# Substitutions at the interface of a minibinder and a NUDIX hydrolase

The target was a NUDIX hydrolase from Chloroflexota, or possibly one domain of it. Its site centred on a helical surface of nonpolar side chains bordered by charged ones.

Target sequence: MQIQNRKSKIVNRKSNCPYAVRAVLVDGKHILFIHHNCHDPGLFDKWTFPGGRLDPDEIDPLTALHREMREELSVEIEVLSELGVFYSRSGLDYTIFVARPLGPLGPLKSDEIREVAWLTPAEVYEWHLREKLQFGFEMNVVLAYLKQMKQ

Starting 65-residue minibinder: RRRRSSSSRFRFDADDFDEDFRKTIIDALKEYLKEQGTDDDVDSMSWEDLHKLFLQYLRELWDDD

Co-folded model of the target and the binder:
């Protein structure tokens, strides 16, 4: 994972750097979170949404999202909506979609995923308060999803 | 507390979470309480009371069956 510098954030945004995609993957009242094998001491033992960076030749974020769900979770998805772009502290752009699985999750096929958890929004909030979440913005993503559902 | 960018996209920096998140909680709770017909003053609530009410909101939002 590339270490981001605050002073370089504008260059990264304007340099056409790869966009990452992530899914708020929903099943009934639950949202899927994954536990990445992250070696960064500040991110060790943290949870977030499934997804990842676009491959170099990918020009469609939806193509990347479907590929990441197959690679990480062995699952086909239906994309329901787009929540928009969220920024990490280092300025990385994450385009986040709402999706649902079209069947049960298969084996975790990425060496980078230790386990998954299905959390209700209340549980996401509790995990945020306990500092278990990787980016810190995950509960805001969940709130955007809930707001979209009410519209 | 860092101010949110004026861009058309939602942006949230982790360092500014508590103040922006408090406002987001309050806005959601005002809408929730209006729908329930109550007039609790969420702007004056302690964080402890806000947390409890927000957890109640989140559980009720998903427990409608």
């Amino acid at each position: 994972m590339q270490i981001q510098n605050r002073k370089s954030k504008i260059v990264n945004r304007k340099s056409n750097c790869p966009y990452a995609v992530r899914a708020v993957l929903v099943d009934g009242k639950h949202i899927l979170f994954i536990h990445h094998n992250c070696h960064d001491p500040g991110l060790f033992d943290k949870w977030t949404f499934p997804g990842g960076r676009l491959d170099p030749d990918e020009i469609d974020p939806l193509t990347a999202l479907h590929r990441e769900m197959r690679e990480e979770l062995s699952v086909e998805i239906e994309v329901l909506s787009e929540l928009g772009v969220f920024y990490s502290r280092s300025g990385l752009d994450y385009t986040i979609f709402v999706a649902r699985p079209l069947g049960p999750l298969g084996p975790l096929k990425s060496d980078e995923i230790r386990e998954v958890a299905w959390l209700t929004p209340a549980e996401v909030y509790e995990w945020h308060l306990r500092e278990k979440l990787q980016f810190g913005f995950e509960m805001n993503v969940v709130l955007a999803y809930l707001k979209q559902m009410k519209q | 507390r860092r101010r949110r960018s004026s861009s058309s996209r939602f942006r949230f920096d982790a360092d500014d979470f508590d103040e922006d998140f408090r406002k987001t909680i309050i806005d959601a709770l005002k809408e929730y309480l209006k729908e329930q017909g109550t007039d609790d003053d969420v702007d004056s609530m302690s964080w402890e009371d806000l947390h409890k009410l927000f957890l109640q909101y989140l559980r009720e939002l998903w427990d409608d069956d």

All structures and binding outcomes came from computational prediction rather than measurement.

Initially, the binder's first helix laid F21, T24 and I25 over the patch formed by target Y125, M139 and L143. Its second helix added F54, L55 and L58, and a short strand reached target Y87 and F137. Each step modified the template, the best design so far, and substitutions were carried forward only when the variant improved on it.

## The helical core and its rim

Bearing F12E and L58F, the binder was predicted to bind less strongly. In the template, binder F12 on the strand touched target F137, and L58 on the second helix sat against target P121, A122, Y125 and M139. The variant had no reliable pose, so crowding by the larger ring at position 58 remained only one possible cause.

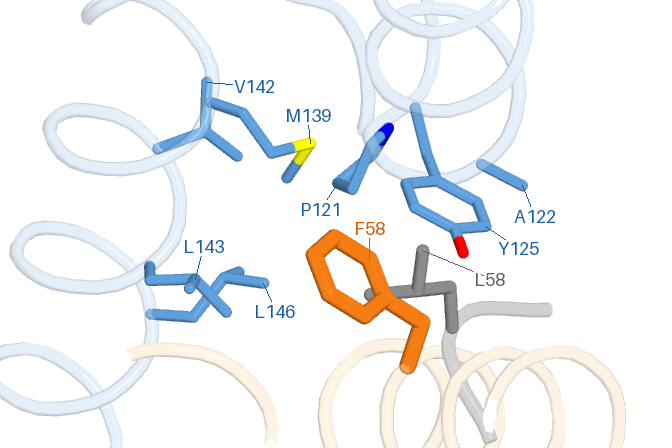
L58F beside target P121, A122, Y125 and M139, with the old side chain gray, the new one orange and target residues blue. Dashes in these pictures mark polar contacts in a single prediction; the text counts only contacts that most of the models share.

When F12Q and L58H were applied instead, predicted binding fell sharply, and no dependable complex emerged. Both substitutions put polar groups where nonpolar contacts had been, a plausible cost that could not be divided between them.

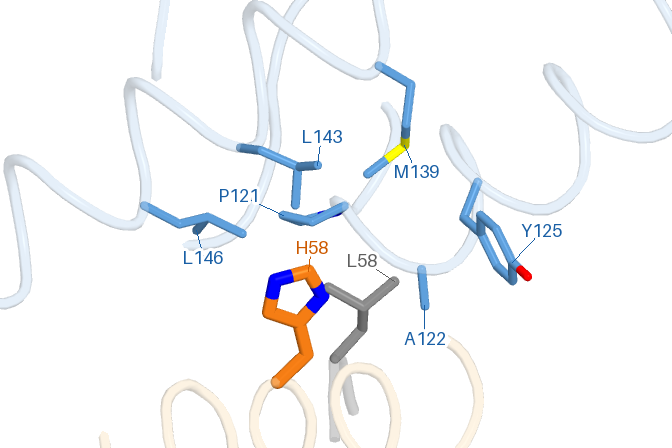
L58H among target P121, A122, Y125 and M139.

Introducing E35Q in the first helix gave steady predicted binding. The glutamate had no lasting contact, whereas the glutamine hydrogen-bonded to target K150. The pose shifted, with binder F21 trading target L143 for H128 and binder L55 leaving target E126, which may have offset the new bond.

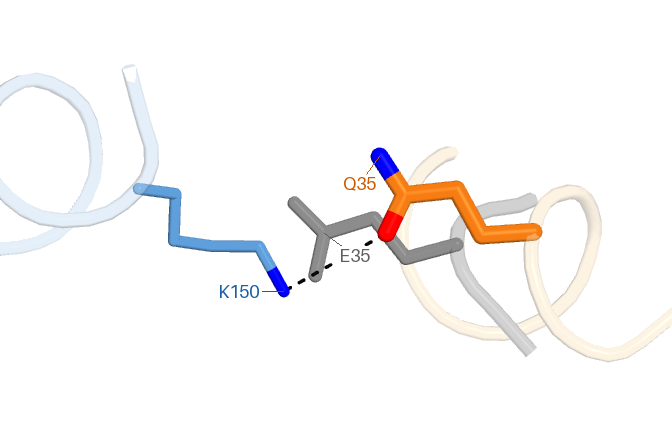
E35Q near target K150, with the old binder superimposed on the new pose.

Carrying D20W and H51D, the binder was expected to attach more firmly, and it became the template. Binder position 20 on the first helix, previously unengaged, now rested against target N140 in a shifted pose. On the second helix, D51 kept the histidine's hydrogen bond to target Y125 and its contacts with Y125 and L129. The broad indole or a carboxylate suited to the tyrosine hydroxyl could have helped, but neither was tested alone.

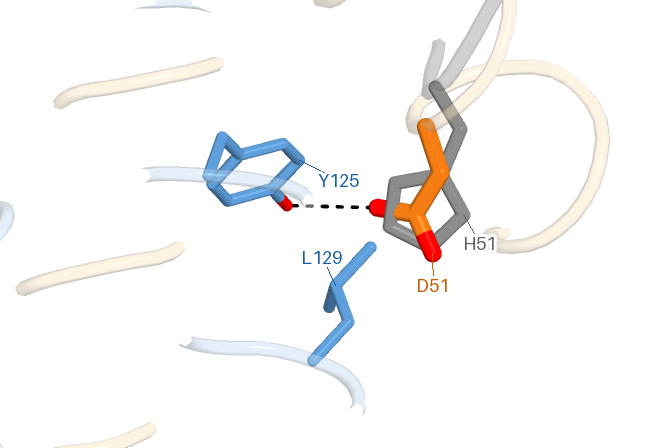
H51D beside target Y125 and L129.

With R2F, D15S, W20N and L61K, the binder was modelled to bind with about the same strength. Binder positions 2 and 15 stayed unengaged, N20 gave up target N140 and only grazed M1, and K61 lost the leucine's faint contact with target L146 and K150. As the pose moved, binder W62 and D63 reached target K150 and T120, respectively, perhaps in compensation.

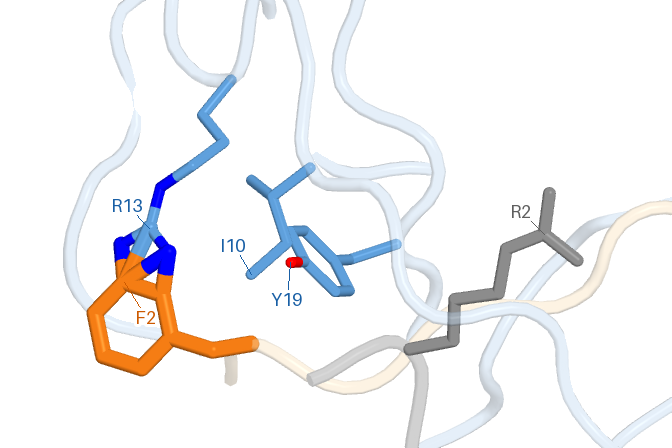
R2F near target I10, R13 and Y19, with the old binder superimposed on the new pose.

When A14D was applied to the first helix, predicted binding went down. The alanine had brushed target R89, but the aspartate found no stable partner in the shifted pose, despite its complementary charge. So small a contact change did not explain the loss.

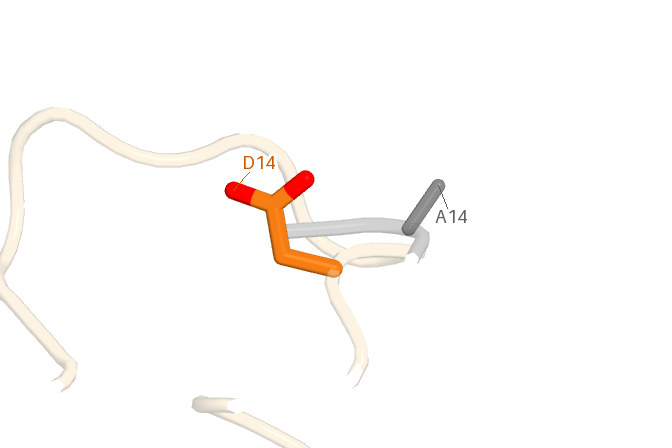
A14D, with the old binder superimposed on the new pose and no target residue near enough to draw.

## The strand edge and both helices

Introducing R9L and L55E gave much looser predicted binding, without a credible pose. Binder R9, in the loop before the strand, had touched target V85 and formed a salt bridge with target D93. Binder L55 had lain against target A122, Y125 and E126, so a glutamate there may have both sacrificed nonpolar contact and repelled E126.

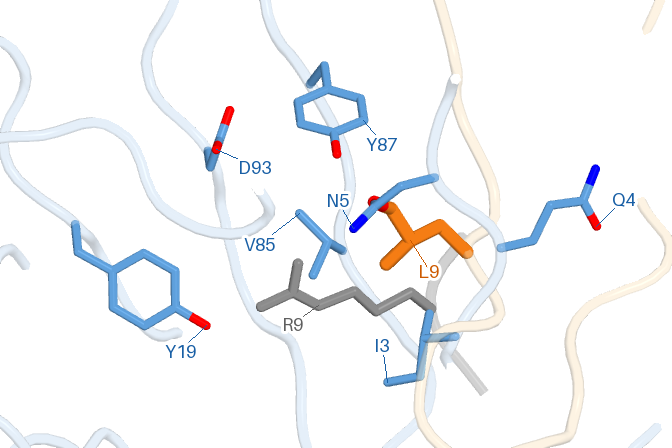
R9L near target V85, Y87 and D93.

Carrying R9T, F10H, F17Y and L58K, the binder was predicted to attach far less firmly and could not be placed reliably. Beside the R9 salt bridge, binder F10 had paired its backbone with target V85 and touched F86, while binder F17 had met target H128. Burying a lysine charge in the nonpolar seat of binder L58 was a likely penalty, though not an isolated one.

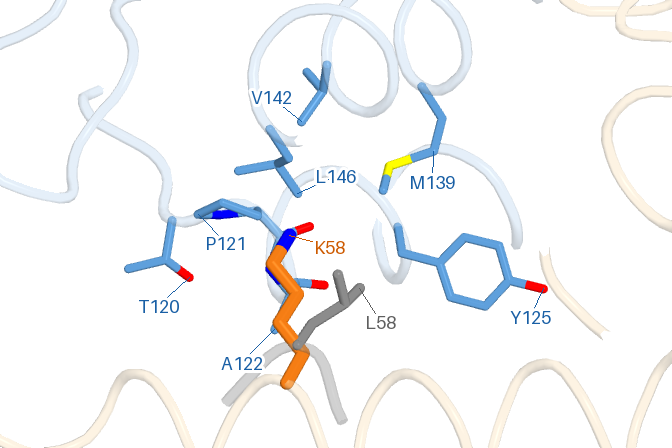
L58K near target P121, A122, Y125 and M139, with the variant superimposed on the template's pose.

Bearing F10Y, F21S, F54I and R59Y, the binder was expected to bind far less strongly, and its position was unresolved. Binder F21 and F54 had both covered target Y125 and M139, and R59 had formed a salt bridge with target E126. Removing those rings and that charge while altering the strand at F10 probably weakened several parts of the interface together.

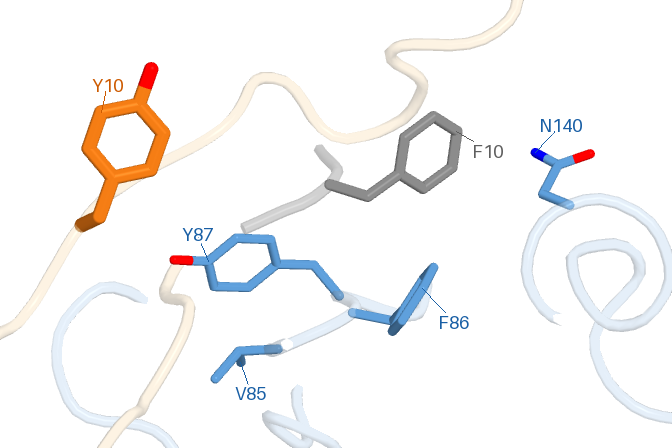
F10Y near target V85, F86 and Y87, with the variant superimposed on the template's pose.

When R9G and W62Y were applied, computed binding stayed roughly flat. The glycine lost target V85 and D93, while the tyrosine, ending the second helix, kept target P121 and L146 but lost K29 and M149. Binder F54 also slipped off target M139. Neither the R9 salt bridge nor the full indole therefore appeared essential.

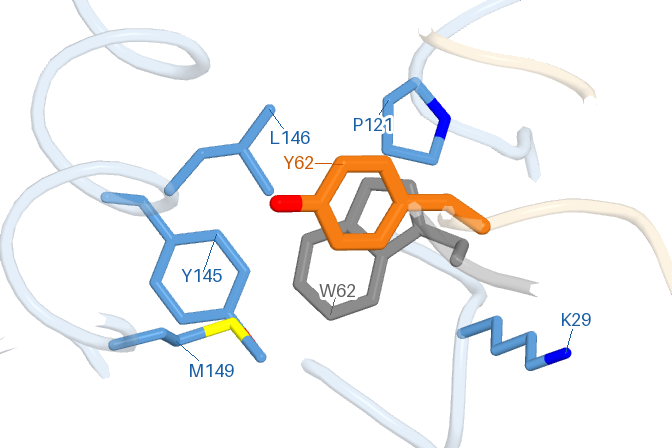
W62Y among target K29, P121, L146 and M149.

Introducing F21L alone gave tighter predicted binding and a new template. The phenylalanine had contacted target Y125, H128, M139 and N140, of which the leucine retained H128 and M139. Because the pose moved, the smaller, still nonpolar side chain may have let the first helix settle better despite touching less of the target.

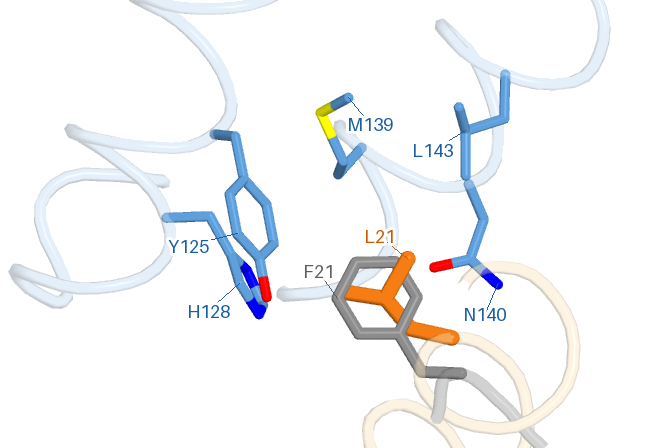
F21L among target Y125, H128, M139 and N140.

Carrying F17Y, L55Y, D64S and D65E, the binder was modelled to attach much less firmly. Binder Y17 kept this template's contacts with target R89, G136 and F137 and added a hydrogen bond to the target Y87 backbone. The tail substitutions altered only glancing contacts. However, binder Y55 lost target E126, the salt bridge from binder R59 to E126 broke, and binder D51 left target L129. The bulkier residue 55 may have displaced the second helix, at a cost that new contacts from binder L61 and D63 did not repay.

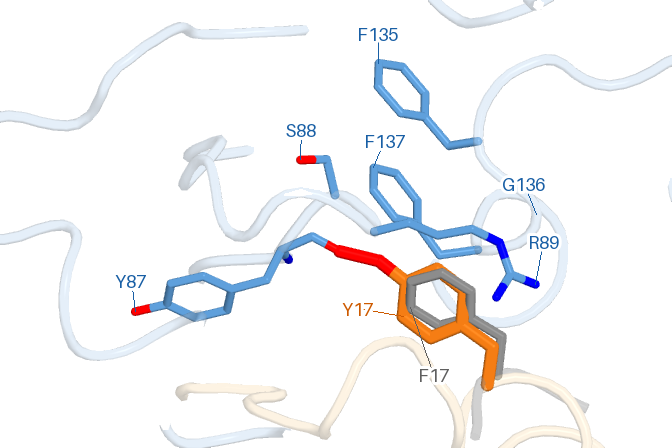
F17Y beside target Y87, R89, G136 and F137.

## The amino-terminal loop and strand

Bearing S8P, the binder was predicted to bind with essentially unchanged strength. Neither residue at this loop position engaged the target. A shift brought binder F10 against target F86 and binder F12 against target N140, without evident benefit.

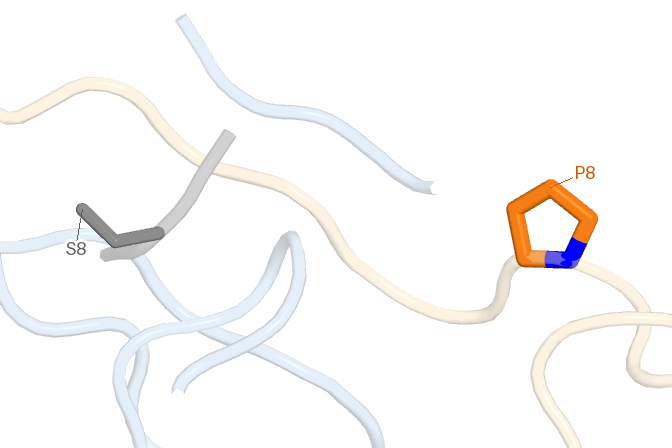
S8P, with the old binder superimposed on the new pose and no target residue near enough to draw.

When F12K was applied, predicted binding stayed level. In this template, binder F12 only skimmed target Y87, and the lysine did the same. A side chain so lightly engaged could presumably carry a charge at little cost.

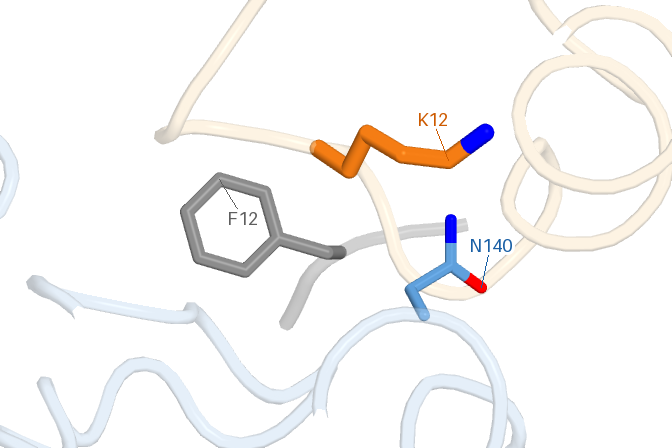
F12K near target N140, with the old binder superimposed on the new pose.

## The flanks and centre of the helical face

Introducing S5F, F17Q, A28F and W62E gave tighter predicted binding, and the variant became the template. At previously unengaged binder positions, F5 in the loop reached target L62, and F28 on the first helix lay across target L143, L146, K147 and K150. Binder Q17 kept target F137, lost R89 and G136, and gained a backbone hydrogen bond with N140. Binder E62 exchanged target P121, L146 and M149 for a hydrogen bond to T120. Binder L21 and L61 also gained target L143 and L146, respectively. Wider nonpolar coverage was a plausible cause, although no single substitution could be credited.

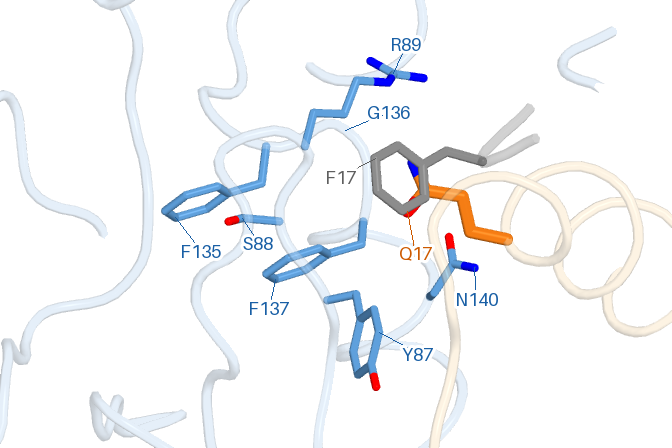
F17Q beside target R89, G136, F137 and N140.

Carrying F54M, the binder was expected to attach about as firmly. Methionine, flexible and nonpolar, preserved the ring's contacts with target Y125 and L143. Binder R11 and F12 lost their hydrogen bonds to target Y87 as the pose shifted, with no clear penalty.

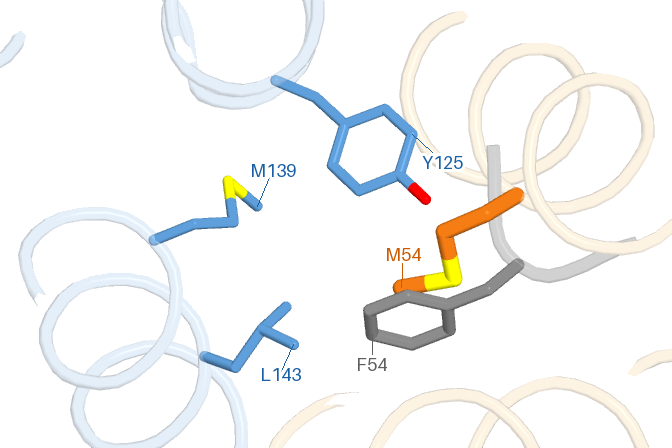
F54M beside target Y125, M139 and L143.

Bearing L58Y, the binder was predicted to bind far less strongly, and no trustworthy pose remained. The leucine had fitted against target P121, A122 and Y125. This step isolated position 58, and together with the earlier phenylalanine, histidine and lysine variants it suggested a tight nonpolar recess unsuited to rings or charges.

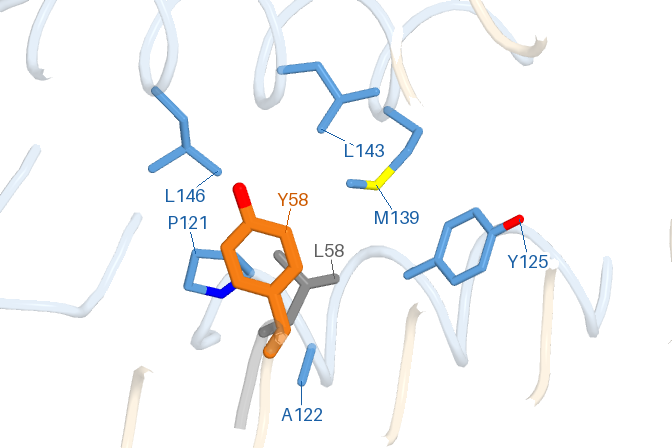
L58Y among target P121, A122, Y125 and M139.

When F12K and F54M were applied together, computed binding stayed about flat. Binder M54 again held target Y125 and L143, but K12 lost the backbone pairing with target V85 and Y87 and the contact with F86. Binder R11 and Q17 also released target Y87 and F137, respectively, suggesting that the helical core could sustain the interface with less help from the strand.

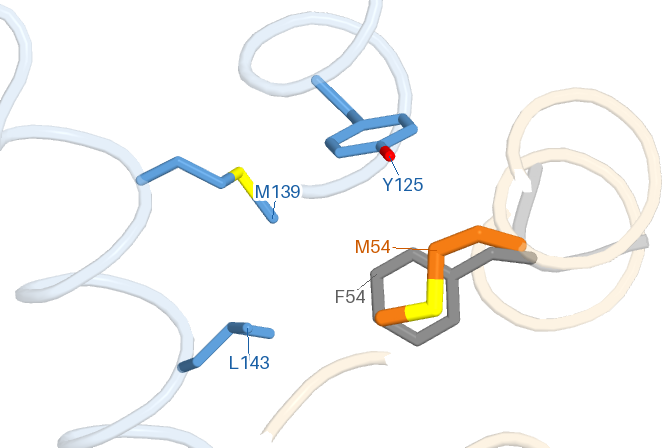
F54M in the double substitution, beside target Y125, M139 and L143.

## The whole interface

The best design carried S5F, F17Q, D20W, F21L, A28F, H51D and W62E. It was predicted to bind far better than the starting binder, and its interface was modelled with confidence.

Final sequence: RRRRFSSSRFRFDADDQDEWLRKTIIDFLKEYLKEQGTDDDVDSMSWEDLDKLFLQYLRELEDDD

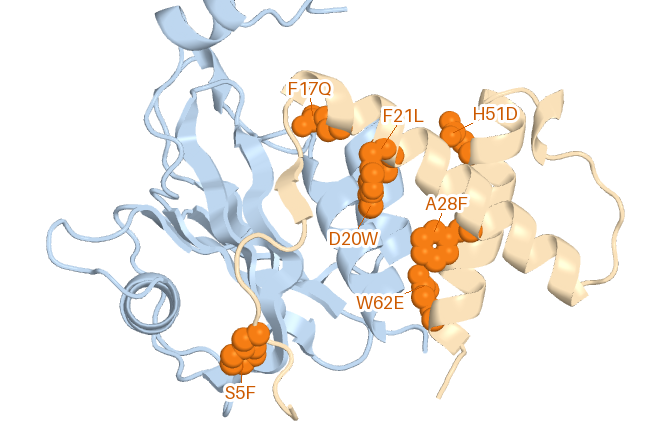
The final complex, with the target pale blue, the binder pale orange and side chains that differ from the start as orange spheres.

The predictions favored a closely fitted nonpolar face over target P121, A122, Y125, M139 and L143. On the binder, the clearest preferences were leucine at 58 and leucine over phenylalanine at 21, while position 54 accepted phenylalanine or methionine. Binder L55 and the salt bridge from R59 to target E126 also seemed worth keeping, although they were only replaced alongside other residues.

Around this core, the favored design had aromatic residues at binder positions 5, 20 and 28, glutamine at 17, and carboxylates at 51 and 62 hydrogen-bonding to target Y125 and T120, respectively. All arrived in groups, so their individual value remained uncertain. Binder positions 8, 9, 12 and 35 tolerated some change. The predictions argued against tyrosine at 58 and aspartate at 14 and, less directly, against other rings or a charge at 58, glutamate or tyrosine at 55, and serine at 21.